# Reading a Nanobody Interface with Lmo2182, Side Chain by Side Chain

The target was the bacterial protein Lmo2182: MEVRDVNFSYNGTDAILKNVSFTIQKNKINTIVGPNGSGKSTLLEILARLLSPNSGDVLLEGKSIFEWKAKEFAQNVAIVHQSNVLPNELMVKELLYFGRLPYKNWRMTRTKEDDLAVERALMQTELTEKAEKFVDSLSGGERQRVFIATALVQDTPILLLDEPTTFLDMYFQLEILELVKRLNQEENLTIVMILHDLNQALMYSDHLIVMKNGEVVAKGEPEELLTTDLIAETYGVVADVLNDANNGKYIVPQRRKEF

The starting binder was a nanobody (VHH): QVQLQESGGGLVQAGGSLRLSCTTSGRTDEIYILSWFRQAPGEEREFVGAILWEDGNTYYADSVKGRFTISRDNAKNTFYLQMNSLKTEDTAVYYCAANLNFGAPFSTEYYGYWGQGTQVTVSS

Computed backbone of the complex, before any changes:
């Protein structure tokens, strides 16, 4: 997936994305980082074809994603939003079957392939025992895994994750990130995710895209890219970048950068 | 790129019927799911129902199932929400929305294009 000179504004006057260009590394974990208001979620929504750019394009296999037929695109790209709004009394397995819509024709009959996809997604996300539970009865971490499982049922080579660890405590954040890493390694998925925590980005990412003020300000390998200078210029934070024999490179924020 | 316009809202007595229309224009061949949502004052947008554009299959929220019906007229690029046996709790602004990709049809986050809304008021 290639992003070429993408510009976007919701209202035509306040530029959200400004000439954004980069390439998604295939079969890798690609992570978008940057301060709030840098355009990360808007960019992810454009990659998911939920929004159209004002100018520029996004290419998948050399073809504009906006020239793909809707079903064909939905068989190649899935997105997980952090959604907190669901209908009451929706069971886990009912939600998962919606992941098969891109494969349905005018008959919409549940097939053996649909059942196998749902069963596999439940196993991959450790939700098999929860399949008959209502989604609104689950913990936040379990609900996040349900949304990921629904995207897995969609069976796409590219998975987009919008802040998959936000509002989770440390245990569930690790659970989600370990799941994402396992999916990349075992299923060879191309992952594009937004993370706020730079230490999580260091530990779980193969490639970083650093954004500020609607622009890509840096891209590359996490350990090479995340320096004291970049963190100061991008986030306005004075930080130490340290190395630990067991954990590798990590970041310790010290104080706000003075004017 | 995709434009949506609702019409047909108004005031109706409980037990009555109303039909809403949503006219689509622009790059309509990119639409995957068309849906109706509603929003009562002080509440979040609530899923009402959806139609898959290519094959015409429909889905409904439990609160409206059996009372509301979605249909389409491909010749007019229009889809409809037929609302029967209306209740006062059906009072809301009704929106049509288009999803050009896939996601849970009941989640507003998957809909990139929205109409401006039409008011439906059900009096007792």
């Amino acid at each position: 997936m290639e992003v070429r000179d993408v510009n976007f504004s919701y209202n035509g006057t306040d530029a959200i994305l400004k000439n954004v260009s980069f390439t998604i590394q295939k079969n890798k974990i690609n992570t978008i980082v940057g301060p709030n208001g840098s355009g990360k979620s808007t960019l992810l929504e454009i990659l998911a074809r939920l929004l159209s750019p004002n100018s520029g394009d996004v290419l998948l296999e050399g073809k504009s994603i906006f020239e793909w037929k809707a079903k064909e695109f939905a068989q190649n790209v899935a997105i997980v939003h952090q959604s907190n709004v669901l209908p009451n009394e929706l069971m886990v397995k009912e939600l998962l079957y919606f992941g098969r819509l891109p494969y349905k024709n005018w008959r919409m009959t549940r097939t053996k392939e649909d059942d196998l996809a749902v069963e596999r997604a439940l196993m991959q996300t450790e939700l098999t025992e929860k399949a008959e539970k209502f989604v609104d009865s689950l913990s936040g971490g379990e609900r996040q895994r349900v949304f990921i499982a629904t995207a897995l049922v969609q069976d796409t080579p590219i998975l987009l994750l919008d802040e998959p660890t936000t509002f989770l405590d440390m245990y569930f954040q690790l659970e989600i990130l370990e799941l994402v890493k396992r999916l990349n390694q075992e299923e060879n998925l191309t992952i594009v995710m937004i993370l706020h925590d730079l230490n999580q980005a260091l530990m779980y990412s193969d490639h970083l895209i650093v954004m500020k003020n609607g622009e890509v300000v840096a891209k590359g390998e996490p350990e090479e890219l995340l320096t004291t200078d970049l963190i100061a210029e991008t986030y306005g934070v004075v930080a130490d970048v340290l190395n630990d024999a067991n954990n590798g490179k990590y970041i310790v924020p010290q104080r706000r950068k003075e004017f | 790129q995709v434009q949506l316009q609702e019409s047909g809202g108004g005031l109706v007595q409980a037990g009555g019927s109303l039909r809403l229309s949503c006219t689509t224009s622009g790059r309509t061949d990119e639409i995957y799911i068309l849906s109706w949502f509603r929003q009562a004052p002080g509440e979040e947008r609530e899923f009402v129902g959806a139609i898959l554009w290519e094959d015409g299959n429909t889905y409904y929220a439990d609160s409206v199932k059996g009372r509301f019906t979605i249909s389409r007229d491909n010749a007019k690029n229009t889809f409809y929400l037929q609302m029967n046996s209306l209740k006062t709790e059906d009072t809301a602004v009704y929106y049509c929305a288009a999803n050009l990709n896939f996601g849970a049809p009941f989640s507003t986050e998957y809909y990139g294009y929205w109409g401006q809304g039409t008011q439906v008021t059900v009096s007792s």

Residues are numbered sequentially along each chain, not by an antibody scheme. All structures and binding changes here came from computational prediction, and none was measured.

The site on the target included a largely nonpolar helical surface around L95, F98 and P102, a strand at V77 to V80, and loops carrying R49, F66, H81 and W106. The nanobody's CDR3 loop spanned the helical surface, the strand and the R49 loop. CDR1 lay near target F66, and CDR2 near target W106. Each variant was built on the working design, the best so far, and compared with it.

## 1. E109→S and Y110→F

Together, the CDR3 substitutions E109→S and Y110→F left predicted affinity about the same. Glutamate had rested against target H81 and S83; serine stayed against H81 and made backbone-mediated hydrogen bonds with both. Phenylalanine kept tyrosine's packing on target I79 and H81 but lost its hydrogen bond to the I79 backbone. The starting sequence remained the working design.

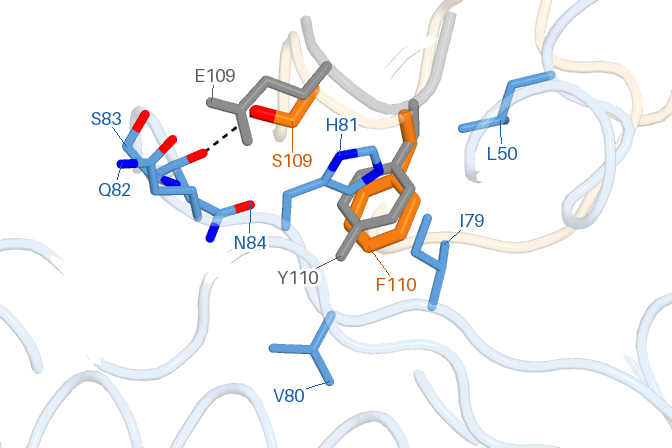
E109→S and Y110→F near target I79, H81 and S83, with old side chains in gray, new ones in orange and target residues in blue. These views use one predicted model apiece and draw its polar contacts as dashes; a bond that most other predictions lack is treated as absent in the text.

## 2. Y110→F

The calculation was also indifferent to Y110→F alone, so it was not kept. The ring still lay against target I79 and H81, without the hydroxyl's bond to I79. Elsewhere, binder E30 gained a hydrogen bond while binder Y32, N57 and Y59 lost contacts. The ring probably mattered more here than the hydroxyl.

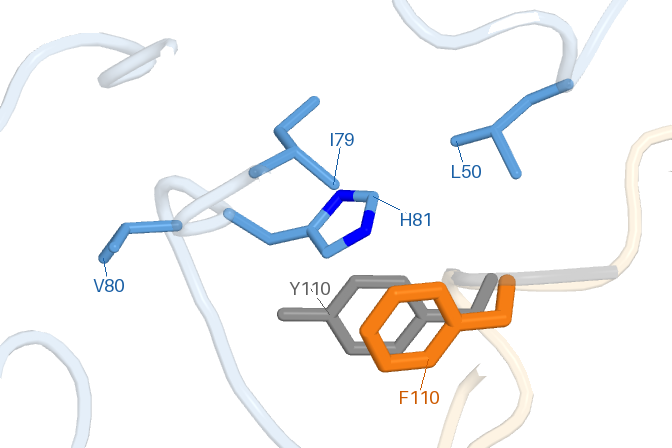
Y110→F beside target I79, V80 and H81.

## 3. Y59→N and S107→T

Pairing Y59→N in CDR2 with S107→T in CDR3 was expected to reduce affinity, and the pair was dropped. Tyrosine had leaned on target F98, L101 and M108, whereas serine had no stable contact. The variant could not be placed reliably on the target. Losing a large ring from a nonpolar surface is a plausible cause, though neither substitution was tried alone.

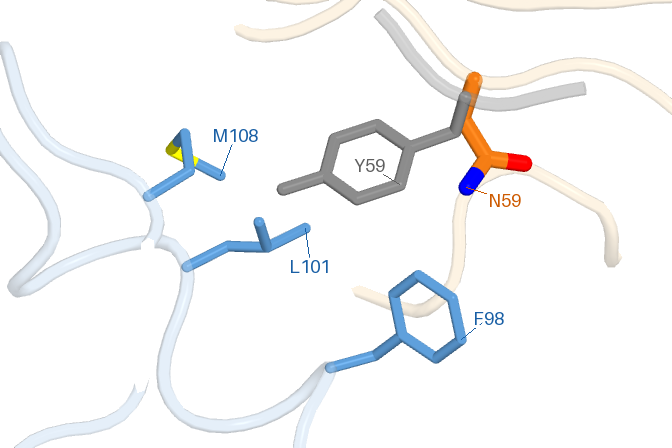
Y59→N with target F98, L101 and M108.

## 4. E30→L

The calculation strongly favored E30→L in CDR1, and this variant became the working design. Glutamate's contact had been a backbone hydrogen bond to target R49. Leucine preserved it and added packing against target F66. A nonpolar side chain likely suited that aromatic neighbor better than a carboxylate, which is costly to remove from water.

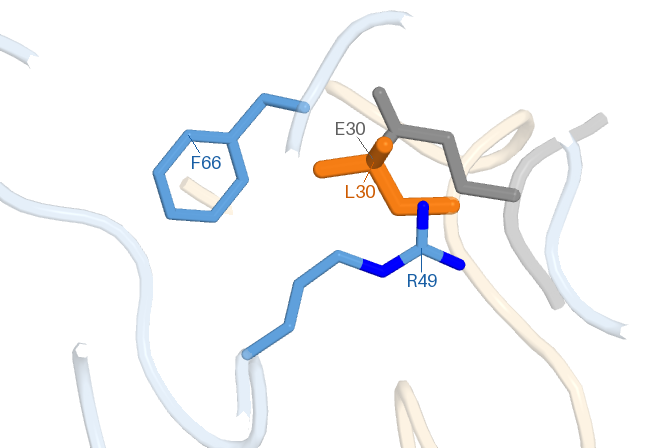
E30→L next to target R49 and F66.

## 5. L30→D and L52→Q

L30→D in CDR1 with L52→Q in CDR2 was disfavored by the calculation, so both leucines stayed. Aspartate formed a hydrogen bond to target S52 but gave up the F66 packing and the R49 bond. At binder position 52, either side chain only grazed target L101. Binder F102 also lost some packing. The result fit a nonpolar preference at position 30 without isolating it.

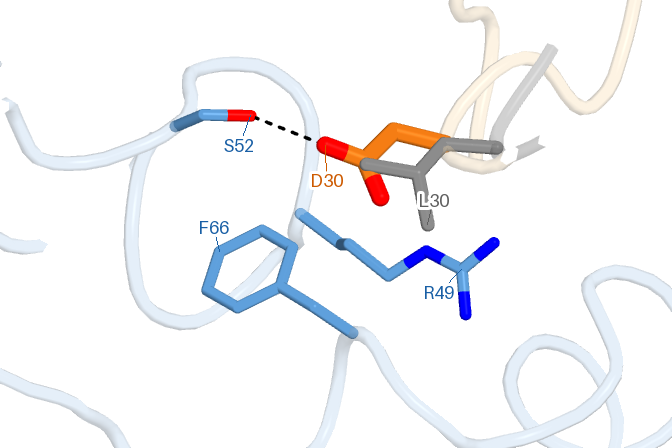
L30→D among target R49, S52 and F66.

## 6. L30→Q and L100→F

A large reduction in affinity was expected from L30→Q in CDR1 with L100→F in CDR3, and neither was retained. Glutamine kept the contacts with target R49 and F66, even adding a hydrogen bond to the F66 backbone. Phenylalanine kept the backbone bond to target R49 but lost leucine's packing on it. Polarity at 30 or bulk at 100 may have hurt, but these modest contact changes did not explain the size of the drop.

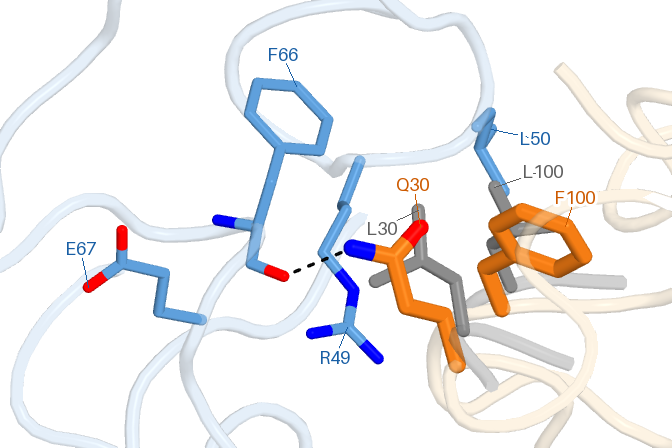
L30→Q and L100→F with target R49, L50, F66 and E67.

## 7. L100→I and G112→T

The calculation disfavored the CDR3 pair L100→I and G112→T, leaving the working design unchanged. Isoleucine held the contacts with target R49 and reached L50. Where glycine had only brushed target L50 and L51, threonine packed against both and hydrogen-bonded to the L50 backbone. Binder Y113, however, lost its packing on target L51. Crowding along this loop may have outweighed the added contacts.

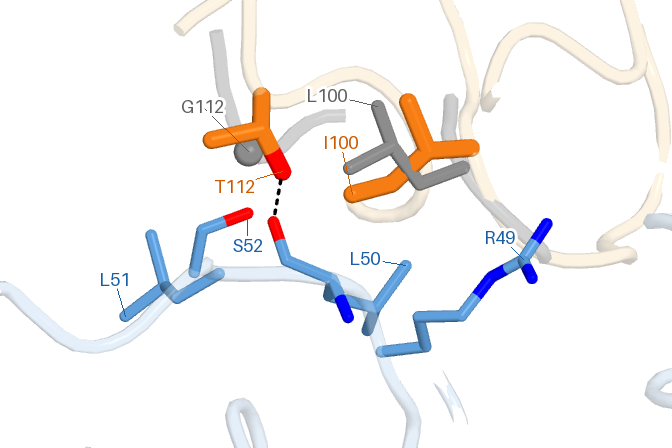
L100→I and G112→T along target R49, L50, L51 and S52.

## 8. N57→K and E109→L

Predicted affinity held roughly steady with N57→K in CDR2 and E109→L in CDR3, which were not adopted. Asparagine had packed against target M108, while lysine hardly reached it. Leucine kept glutamate's backbone bond and packing with target H81 but lost the contacts with N84. As in the first variant, a negative charge at binder position 109 seemed dispensable.

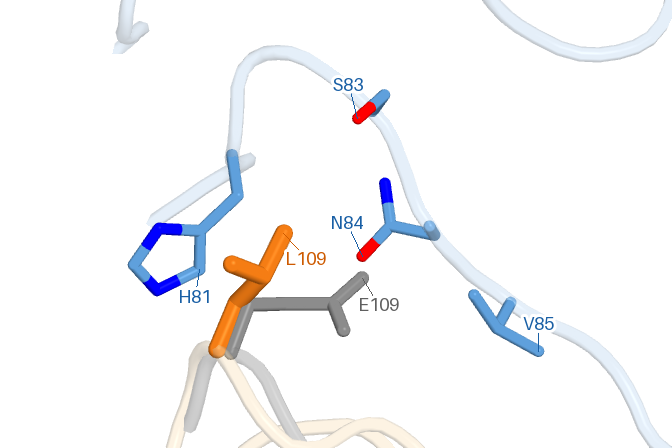
E109→L near target H81, S83 and N84.

## 9. F102→K and P105→L

F102→K and P105→L, both in CDR3, were expected to reduce affinity sharply and were discarded. Phenylalanine had nestled among target F98, G99, L101, P102 and Q154, and proline had also rested on F98. No dependable binding arrangement emerged for the variant. Lysine would put a charge on a mostly hydrophobic surface, and losing proline could loosen the loop; either might have contributed.

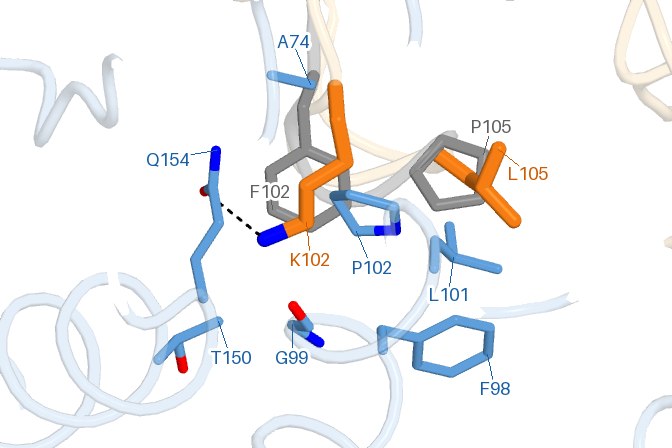
F102→K and P105→L by target F98, G99, L101, P102 and Q154.

## 10. R27→L and N101→D

R27→L in CDR1 with N101→D in CDR3 was heavily disfavored by the calculation and set aside. Arginine had hydrogen-bonded to the backbone of target F66. Asparagine had done so with target A48 while packing against A48 and F73. The variant's placement was too uncertain to read new contacts. Backbone carbonyls need hydrogen bond donors, and neither new side chain normally supplies one, which may account for the loss.

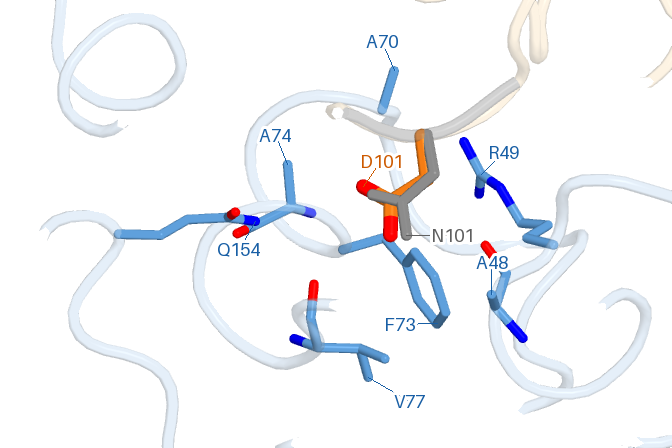
N101→D near target A48, F73 and V77.

## 11. I51→M and N57→S

The CDR2 substitutions I51→M and N57→S were expected to enhance affinity, and both entered the working design. Isoleucine had made no lasting contact, and methionine only skimmed target W106. Serine exchanged asparagine's packing on target M108 for packing on N105 and R107, plus a hydrogen bond to the W106 backbone.

Nearby, binder A50 and L52 settled against target W106, and L52 also met target N105. The smaller serine may have let the loops fit more closely, though methionine could also have reshaped CDR2.

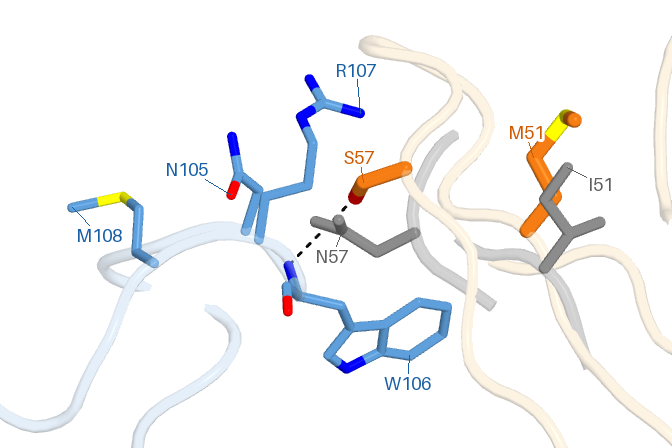
N57→S and I51→M beside target N105, W106, R107 and M108.

## 12. L100→I

On its own, L100→I in CDR3 was strongly disfavored by the calculation, so leucine stayed. Isoleucine retained the backbone bond to target R49 and added packing on R49, L50 and L51. But binder L30 lost its bond to R49, and binder L52 and S57 lost their packing on target N105. Isoleucine branches closer to the backbone than leucine, and accommodating it may have shifted the nanobody at the expense of the other loops.

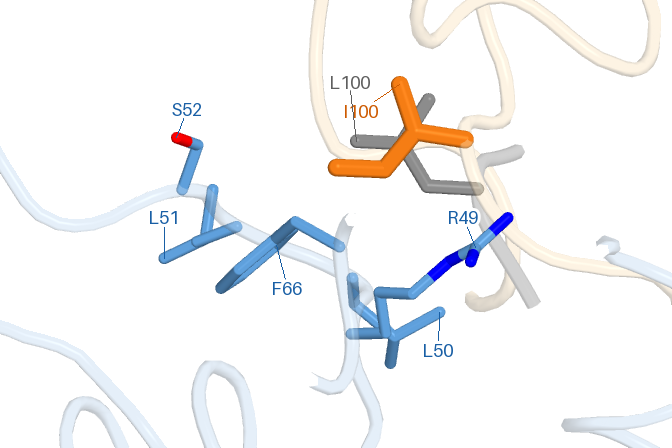
L100→I with target R49, L50, L51 and F66.

## 13. N99→A and A104→L

The calculation favored N99→A with A104→L in CDR3, and the pair was carried forward. Position 99 went from a faint touch on target L50 to no stable contact. At 104, alanine had scarcely reached target L95 and F98, whereas leucine packed against both and against F147. Binder L100 also regained packing on target R49. Filling hydrophobic space on these helices is the likeliest explanation, although the substitutions were not separated.

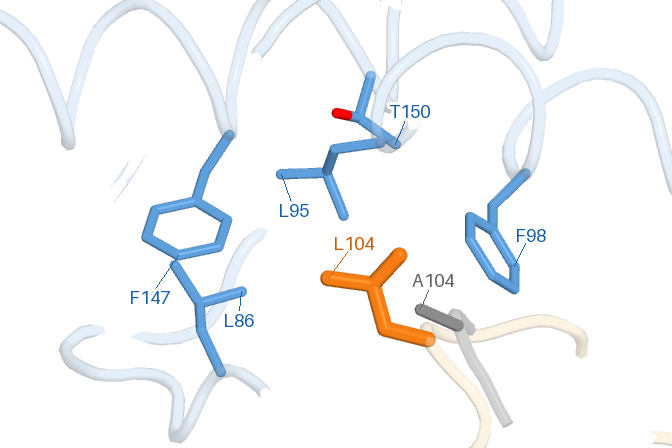
A104→L among target L95, F98 and F147.

## 14. F106→M

F106→M in CDR3 made no appreciable difference to predicted affinity, and phenylalanine was retained. The ring had contacted target L86, P87, L90, L95 and F98; methionine kept only P87 and F98. The contacts did not explain this tolerance, though a flexible nonpolar chain may have covered the part that mattered.

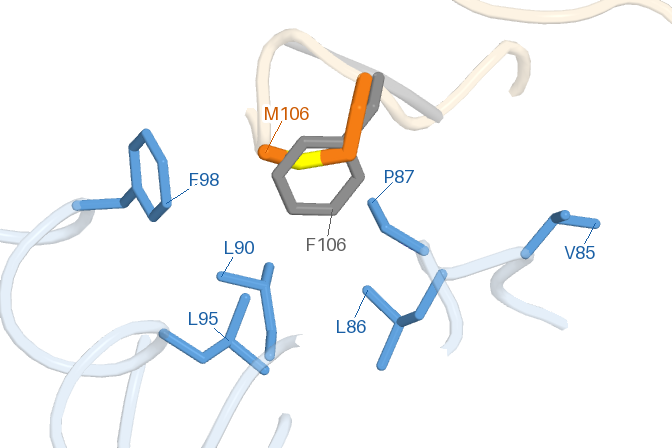
F106→M near target L86, P87, L90, L95 and F98.

## 15. Y32→M

Y32→M in CDR1 was expected to reduce affinity and was not kept. Tyrosine had lain against target A70 and K71, but methionine reached only A70. Binder L52 lost packing on target L101, and binder Y113 lost a hydrogen bond to target S52. Gains elsewhere, including a salt bridge from binder E54 to target K71, apparently did not compensate. The broad ring may have fitted this helix better.

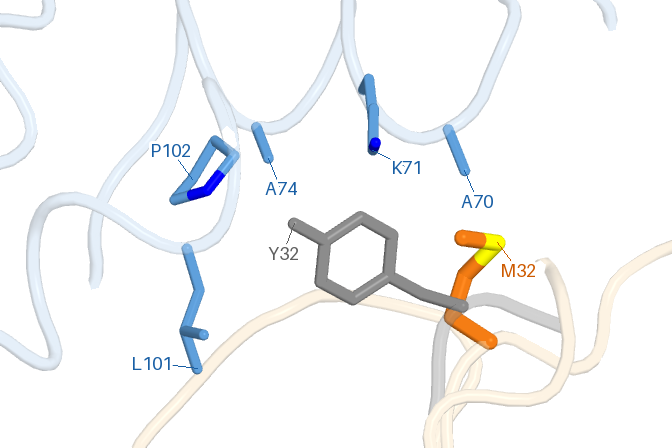
Y32→M beside target A70, K71 and L101.

## The final design and what the target wants

The best design overall carried E30→L, I51→M, N57→S, N99→A and A104→L: QVQLQESGGGLVQAGGSLRLSCTTSGRTDLIYILSWFRQAPGEEREFVGAMLWEDGSTYYADSVKGRFTISRDNAKNTFYLQMNSLKTEDTAVYYCAAALNFGLPFSTEYYGYWGQGTQVTVSS

The calculation favored it by a wide margin over the start, and its interface was predicted with confidence.

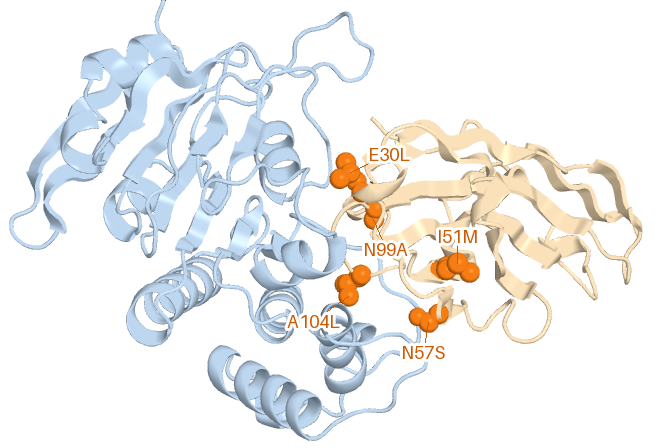
The final complex, with the target in pale blue, the binder in pale orange and side chains that differ from the start as orange spheres.

The predictions favored a hydrophobic CDR3 core, with binder F102, L104, P105 and F106 gathered around target F98 and supported by Y59 from CDR2. In CDR1, they preferred leucine at 30 against target F66 and tyrosine at 32 against target A70 and K71. In CDR2, a small serine at 57, paired with methionine at 51, suited the target's W106 loop. Hydrogen bond donors at binder 27 and 101 appeared worth preserving, as did leucine at 100.

Binder position 106 tolerated methionine, 110 tolerated phenylalanine, and 109 appeared not to need its charge. The predictions argued against isoleucine at 100 and methionine at 32. On the less direct evidence of paired substitutions, they also discouraged polar replacements at 30, a small amide at 59, and a charge at 102 combined with loss of P105. Extra local contacts were not enough when the rest of the interface loosened to accommodate them.